# Substitutions in a minibinder against a Hymenobacter BLUF domain protein

The target is a BLUF domain protein from Hymenobacter.

Target sequence: MHHLIYLSTPSHALTDAELGELLRSARARNAELNVTGMLFYGPGHFLQLLEGDELTLAALYEHIGQDARHHSLVKLADKAVVGRSFGDWAMAFRPLDPELFRYVHGYQPLEDVNLVNTGLSHADVMLLELLRTHLLGPQAD

Starting binder sequence: MSIEEQMELLFEAMMDLHPPAVRPFLEKAYEAFKEIVANPELYEKYMRELEEEIKSFPPEEKERLRILFRLVKSMIDKALEERAREER

Here is the predicted structure of the unmutated complex.
Amino acid sequence: MHHLIYLSTPSHALTDAELGELLRSARARNAELNVTGMLFYGPGHFLQLLEGDELTLAALYEHIGQDARHHSLVKLADKAVVGRSFGDWAMAFRPLDPELFRYVHGYQPLEDVNLVNTGLSHADVMLLELLRTHLLGPQAD
Amino acid sequence: MSIEEQMELLFEAMMDLHPPAVRPFLEKAYEAFKEIVANPELYEKYMRELEEEIKSFPPEEKERLRILFRLVKSMIDKALEERAREER
């Protein structure tokens, strides 16, 4: 079991429709690949944790790096882990109209994500929480 | 959690992420940011010094370090704003 954490810059501020399309397509692809984790989106940043087989994650990261919806990808973690910390793949963000996502599978409000009880290491939880608060918060670019 | 505690935990995590050869630089950067918390006017001086030191680093390492610098700056700015409001 392996996990990979990266940060990237969206090519533009994504609309609710674009975020919904990203959520659906990535969730379907990641389910087929047996990849779990979470993608966080805020103004100016994507932050993603992916869990799965090492070779699968390496190939997926290369594929993700070719996606025109973002650029300037930087890997923040790429290591073996004892097991999965997420049950599926989900996406966390603040939509302009939250009612559009009320019944959408894989959506979570950015503020509602609980990383403490995931089984991630303390260092990984701290890194993700600081990045969420300081780079994805209301004052983030 | 205090800004000093947050920075300590973040730099410990970054020590695990970066190659051992980068660790002496990370220790230097941590000390520089502690000085910046105490003396915010020193930010530009230390940032120039830190950026100069990483010039020869591999591009991916430079990008990771620049993300770290942005994150720490945001943490410090937020902590200083909170201190200013509490003081008046």

All complexes described here are computed, and the binding outcomes drawn from them are predictions rather than measurements.

## Trial 1: A13Q and L17F

Both substitutions fall in binder helix 1, where A13 grazes target A123 and L17 rests against target L76 and A77. The predicted binding call for the pair is a loss. The variant cannot be placed on the target with confidence. Both side chains grow, so crowding is plausible, and the starting design remains the parent.

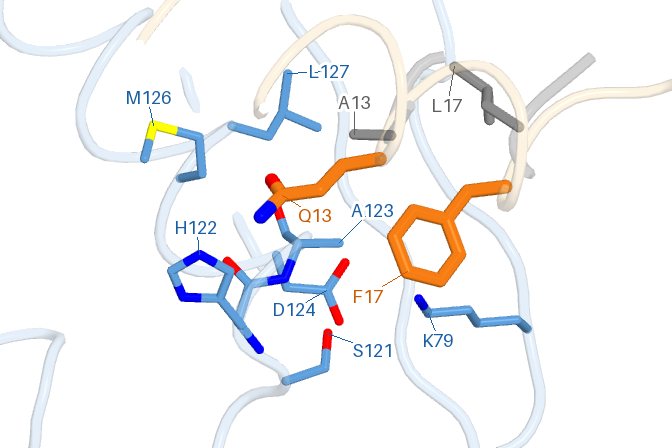
L17F and A13Q near target K79, A123 and L127, with old side chains in gray, new ones in orange and target residues in blue. Here and below, any dashes link polar atoms that lie close in one sampled model; the text follows the consensus of the predictions, so the two can differ.

## Trial 2: L10Q, E63L and K78Q

Binder L10 contacts target L130. In binder helix 4, E63 lies against target V74, while K78 has no stable partner. Model output for these substitutions indicates severely impaired binding. No reliable pose emerges. A polar glutamine may suit the target's leucine poorly, although the other substitutions could contribute.

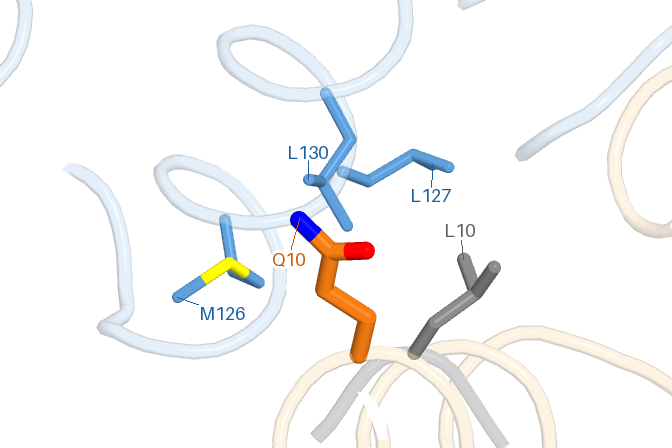
L10Q beside target M126, L127 and L130.

## Trial 3: L17K and M75N

Binder L17 meets target L76 and A77, and M75 in helix 4 meets target L130. Together, the substitutions seem to diminish predicted affinity sharply. The binder's placement becomes uncertain, probably because charged and polar groups replace side chains that covered nonpolar surface.

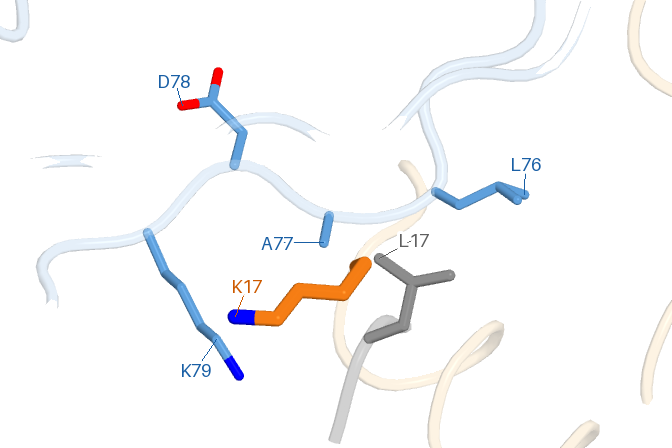
L17K near target L76, A77, D78 and K79.

## Trial 4: A13F and R70Y

Binder A13 only brushes target A123, and R70 in helix 4 makes no persistent contact. The computed call is a large loss, with no dependable pose. The phenylalanine ring may not fit against the target helix, but its effect cannot be separated from that of the tyrosine.

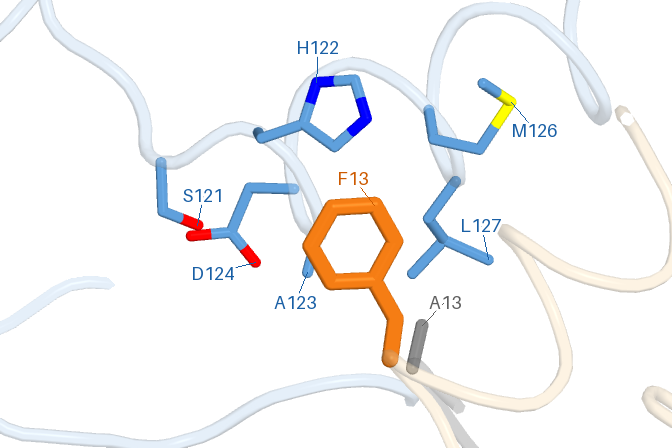
A13F beside target A123, M126 and L127.

## Trial 5: I67V

I67, in binder helix 4, sits against L7 and V74 on the target's strands. Model output for I67V shows improved binding. Valine keeps the contact with target L7 and engages L76 in place of V74. It is still nonpolar and branched but one carbon smaller, which may let the helix settle more comfortably onto the strands. This variant becomes the parent.

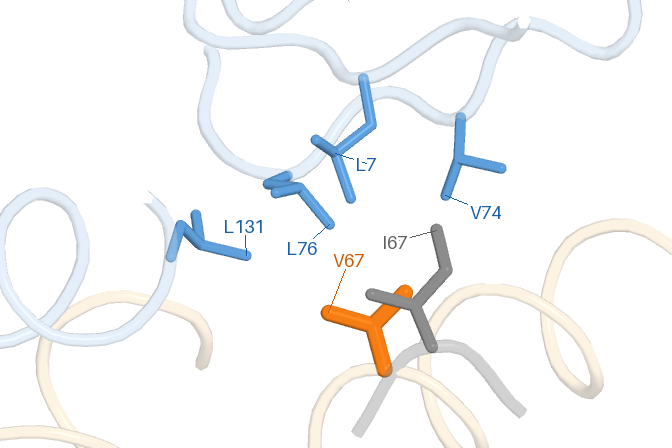
I67V with target L7, V74, L76 and L131.

## Trial 6: L10W, E12A and M75Y

In the parent, L10 touches target L127 and L130, E12 touches target A123, and M75 touches target L130. The combination is predicted to weaken affinity greatly. No trustworthy complex is obtained. Placing bulky aromatic rings at both of these positions around target L130 may overfill the interface.

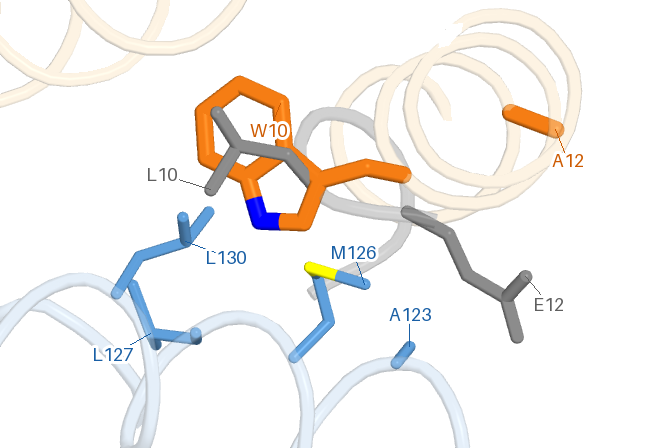
L10W and E12A near target A123, M126, L127 and L130.

## Trial 7: A13L, L17M and L71I

Binder A13 contacts target A123 and L127, and L17 contacts target K75, L76 and A77. L71, in binder helix 4, lies against target L130 and L131. The modeled call is a loss.

The pose shifts. L13 adds target M126, M17 spans target L76 and L127, and I71 trades target L130 for H134 and L135. Binder Q6 gains a hydrogen bond to target H134, and V67 and M75 also gain contacts, but Q6, E12 and M14 lose their packing against target M126, A123 and L127, respectively. The new contacts apparently do not compensate for the displacement, and the parent is kept.

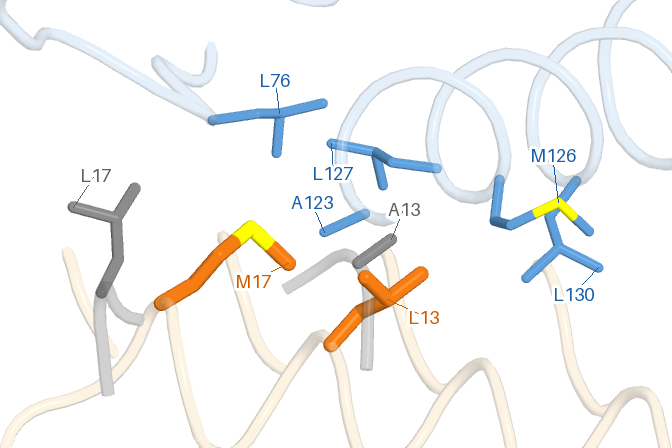
A13L and L17M with target L76, A123, M126 and L127.

## Trial 8: A13V, R64Q and S74E

Binder A13 faces target A123 and L127. In helix 4, R64 lies along target V74 and K75 and hydrogen-bonds to the K75 backbone, while S74 hydrogen-bonds to target H134. Model output points to strongly impaired binding. The pose is unresolved. Glutamine may be too short to replace the arginine at the strand, though added bulk at position 13 or negative charge at 74 could also matter.

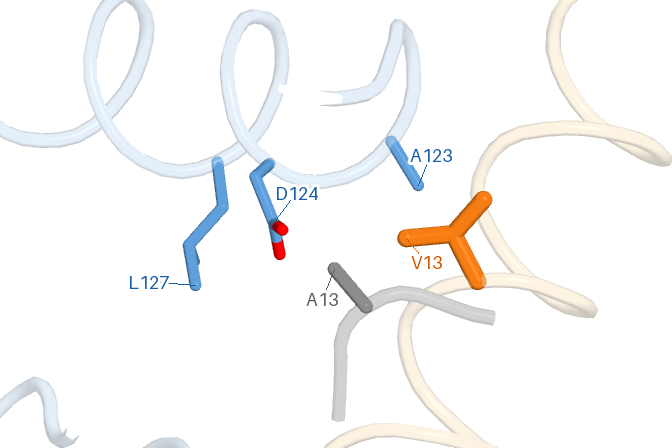
A13V beside target A123, D124 and L127.

## Trial 9: A13W, L71Y and S74L

These substitutions all face the target's helical surface, where binder A13 meets A123 and L127, L71 meets L130 and L131, and S74 bonds to H134. They appear to reduce predicted affinity substantially. The binder finds no well-defined position. Every side chain is enlarged and the serine hydroxyl is removed, so crowding and a lost hydrogen bond are both possible causes.

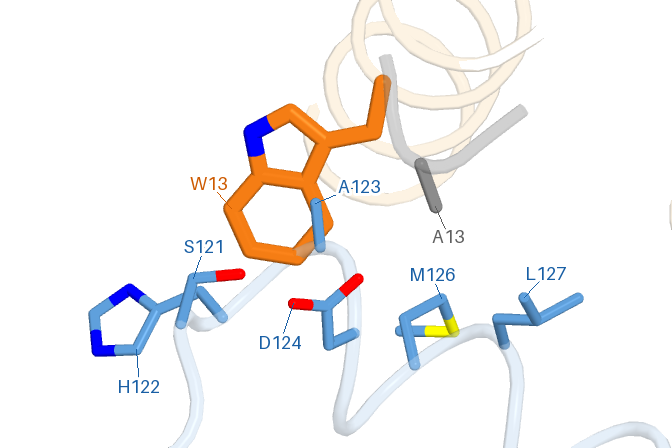
A13W near target H122, A123, M126 and L127.

## Trial 10: S74R and K78R

Both positions lie late in binder helix 4, where S74 hydrogen-bonds to target H134 and K78 makes only glancing contact with it. The predicted call for the pair is a large gain.

R74 bonds to the backbone of target H134 and rests against L135. R78 bonds to target H134 and to the backbone of T133. The pose shifts, bringing binder L17 onto target A123 and L127 and giving Q6 a hydrogen bond to target H134, while Q6, E12 and A13 each give up some packing. Long hydrogen-bond donors plausibly suit the end of the target helix, where backbone carbonyls lack helical partners. Neither arginine is tested alone, and both pass into the new parent.

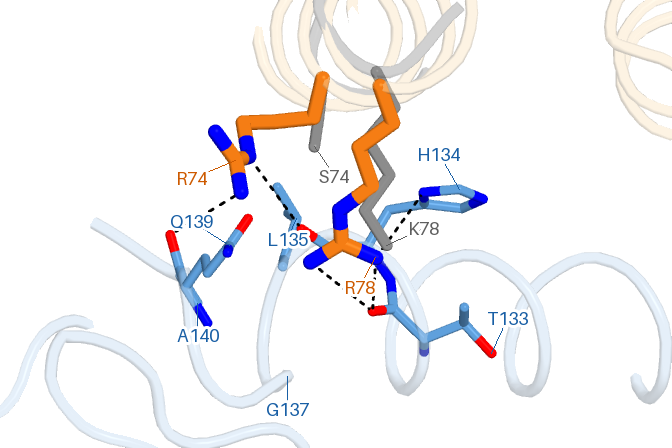
K78R and S74R with target T133, H134, L135 and Q139.

## Trial 11: L17I

Binder L17 now bridges target A123 and L127. Model output for L17I indicates impaired binding. Isoleucine retains target L127 but loses A123, and binder M14 also parts from target L127. Because the two side chains are isomers, the likely cause is shape: branching closer to the backbone seems to fit this surface less well. Leucine is retained.

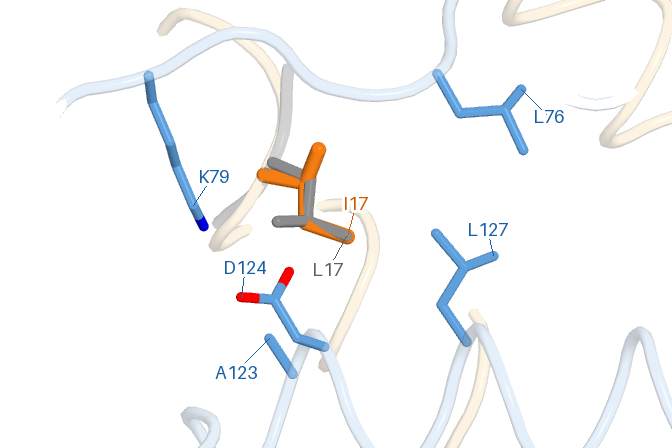
L17I near target L76, A123 and L127.

## Trial 12: L9E and D16E

In binder helix 1, L9 contacts target M126 and D16 contacts target A123. The pair seems to enhance predicted affinity. E9 hydrogen-bonds to target H122 while staying against M126, and E16 preserves the A123 contact. Farther away, binder R74 gains a hydrogen bond to target Q139. Glutamate may suit position 9 because its methylene groups can meet the methionine while its carboxylate reaches the histidine. The contributions are not separated, and both substitutions are carried forward.

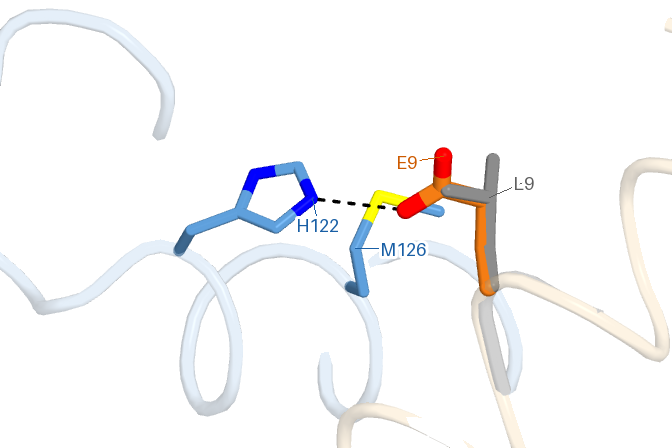
L9E with target H122 and M126.

## Trial 13: M14A, R74K and R78H

Binder M14 touches target L127. R74 lies against target L135 and bonds to Q139, while R78 bonds to target H134 and the backbone of P138. The computed binding call is a gain.

A14 has no lasting contact, suggesting that the methionine is dispensable. K74 keeps target L135 and bonds to the backbone of A140. H78 keeps target H134 and bonds to the backbone of Q139. These donors may match the loop after the target helix better, although the contacts alone do not clearly explain the gain. The variant becomes the parent.

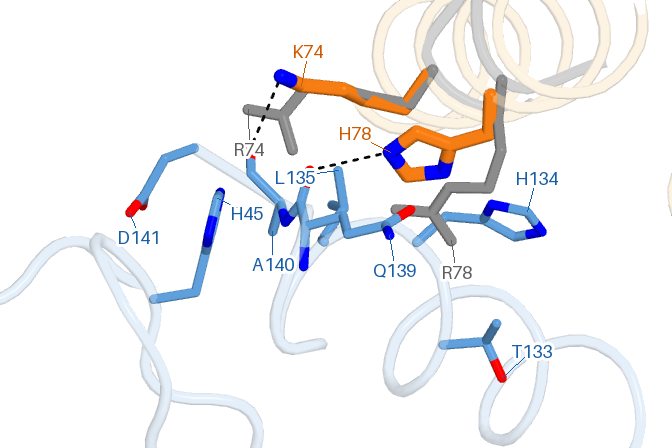
R74K and R78H with target H134, L135, Q139 and A140.

## Trial 14: E9M, L10F and L71N

Binder E9 bonds to target H122 and touches M126, L10 meets target L130, and L71 covers target L130, L131 and H134. Model output shows heavily impaired binding. No credible pose results. Methionine cannot reproduce the glutamate's hydrogen bond, phenylalanine adds bulk, and asparagine brings a polar group to a nonpolar patch, so any of them could be responsible.

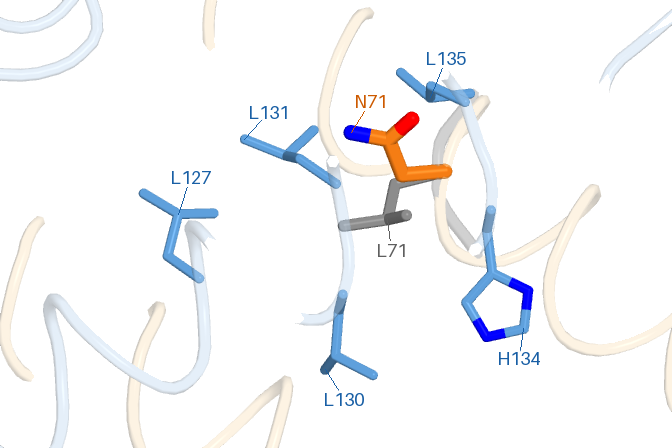
L71N near target L130, L131 and H134.

## Trial 15: R64A and M75V

Binder R64 runs along target K75 and L76 and hydrogen-bonds to the L76 backbone, while M75 contacts target H134. The pair is expected to diminish affinity markedly. A64 only skims target V74, K75 and L76. V75 still reaches target H134, but binder L17 loses target A123. Removal of the arginine's hold on the strand is the most evident explanation, though the valine may share in the loss.

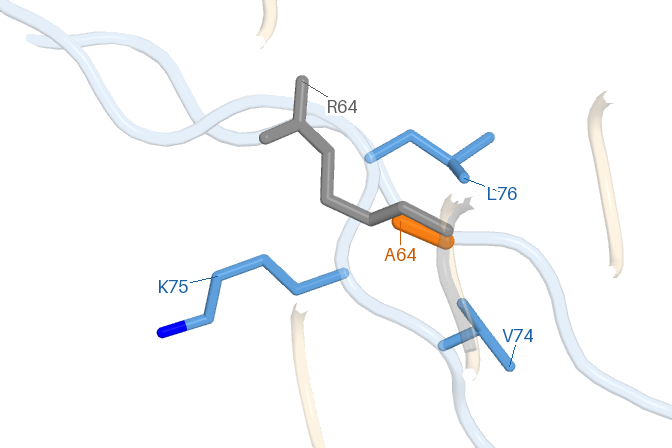
R64A beside target V74, K75 and L76.

## Trial 16: A13P

A13 sits within binder helix 1, against target A123. The predicted call for A13P is a large loss. The binder adopts a different pose, in which P13 has no consistent target contact. Proline lacks the backbone amide hydrogen needed for helical bonding and probably distorts this binding helix.

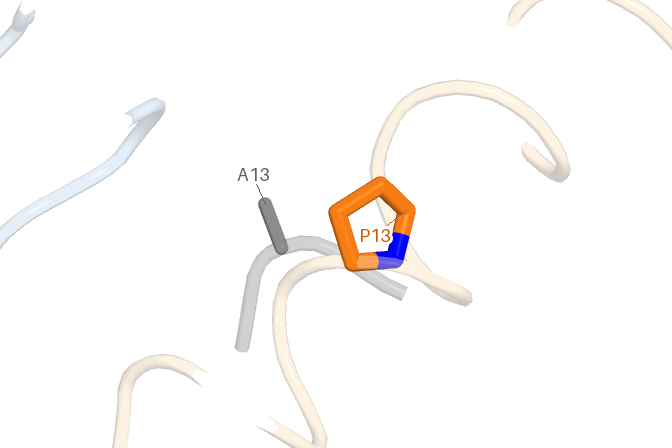
A13P, with no target residue close enough to be drawn.

## Trial 17: L10V and E63N

Binder L10 contacts target L130, and E63 contacts target V74. Model output for the pair indicates impaired binding. Both contacts survive, but the neighboring binder R64 loses its hydrogen bond to the backbone of target L76. The shorter side chains may pack less fully and loosen the grip on the strand. The parent is unchanged.

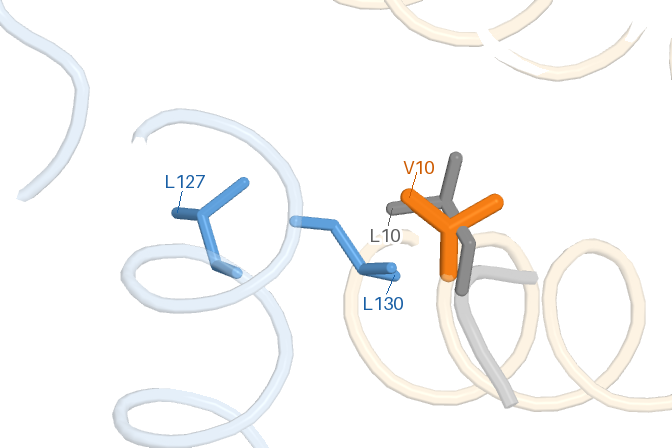
L10V beside target L127 and L130.

## Trial 18: E16F, R64K and L71A

Binder E16 touches target A123, R64 engages target K75 and L76, and L71 rests on target L130, L131 and H134. These substitutions seem to lower predicted affinity steeply. The complex cannot be modeled with confidence. Alanine probably leaves a gap over the target's leucines, and lysine may not reproduce arginine's backbone bond, but neither effect is isolated from that of E16F.

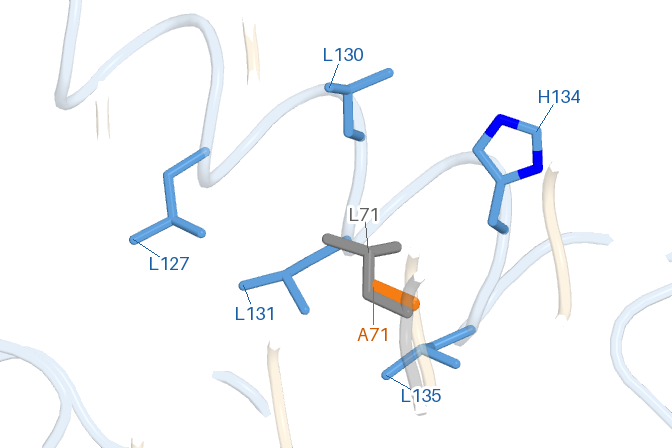
L71A near target L130, L131 and H134.

## The resulting design

The best design comes from trial 13 and differs from the start by L9E, M14A, D16E, I67V, S74K and K78H. It is predicted to bind far better than the starting design, and its interface is modeled with confidence.

Final binder sequence: MSIEEQMEELFEAAMELHPPAVRPFLEKAYEAFKEIVANPELYEKYMRELEEEIKSFPPEEKERLRVLFRLVKKMIDHALEERAREER

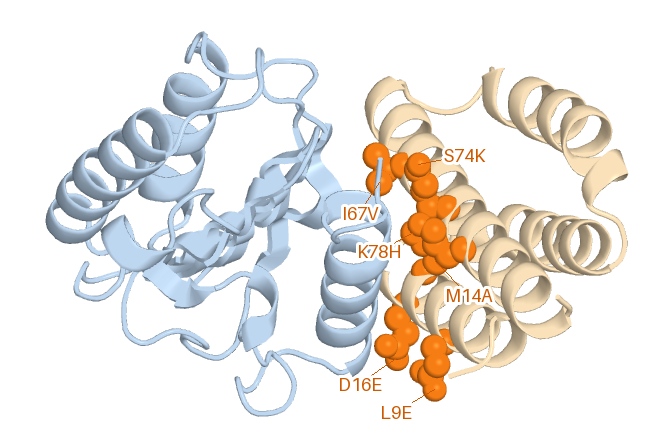
The whole final complex, with the target in pale blue, the binder in pale orange and side chains that differ from the start as orange spheres.

## What the target wants from a binder

The predictions favor aliphatic side chains of well-matched shape over the target's nonpolar surface: binder L10 and L71 at target L130 and L131, L17 at target A123 and L127, and V67 at target L7, V74 and L76. Binder position 13 fares best as alanine, close against target A123, and position 75 as methionine, against target H134.

Around this core, they favor polar side chains that both pack and hydrogen-bond. Binder E9 pairs with target H122, Q6 with target H134, and R64 with the backbone of target L76. The largest predicted gain comes from placing arginines at binder positions 74 and 78, by the end of the target helix. The best design has lysine and histidine there, reaching the backbone of target A140 and Q139.

The predictions disfavor proline or added bulk at binder position 13, isoleucine at 17, replacement of R64, and aromatic, polar or smaller residues at 10, 71 and 75. Only the preferences for V67 over isoleucine, L17 over isoleucine and A13 over proline rest on single substitutions; the others are inferred from combinations.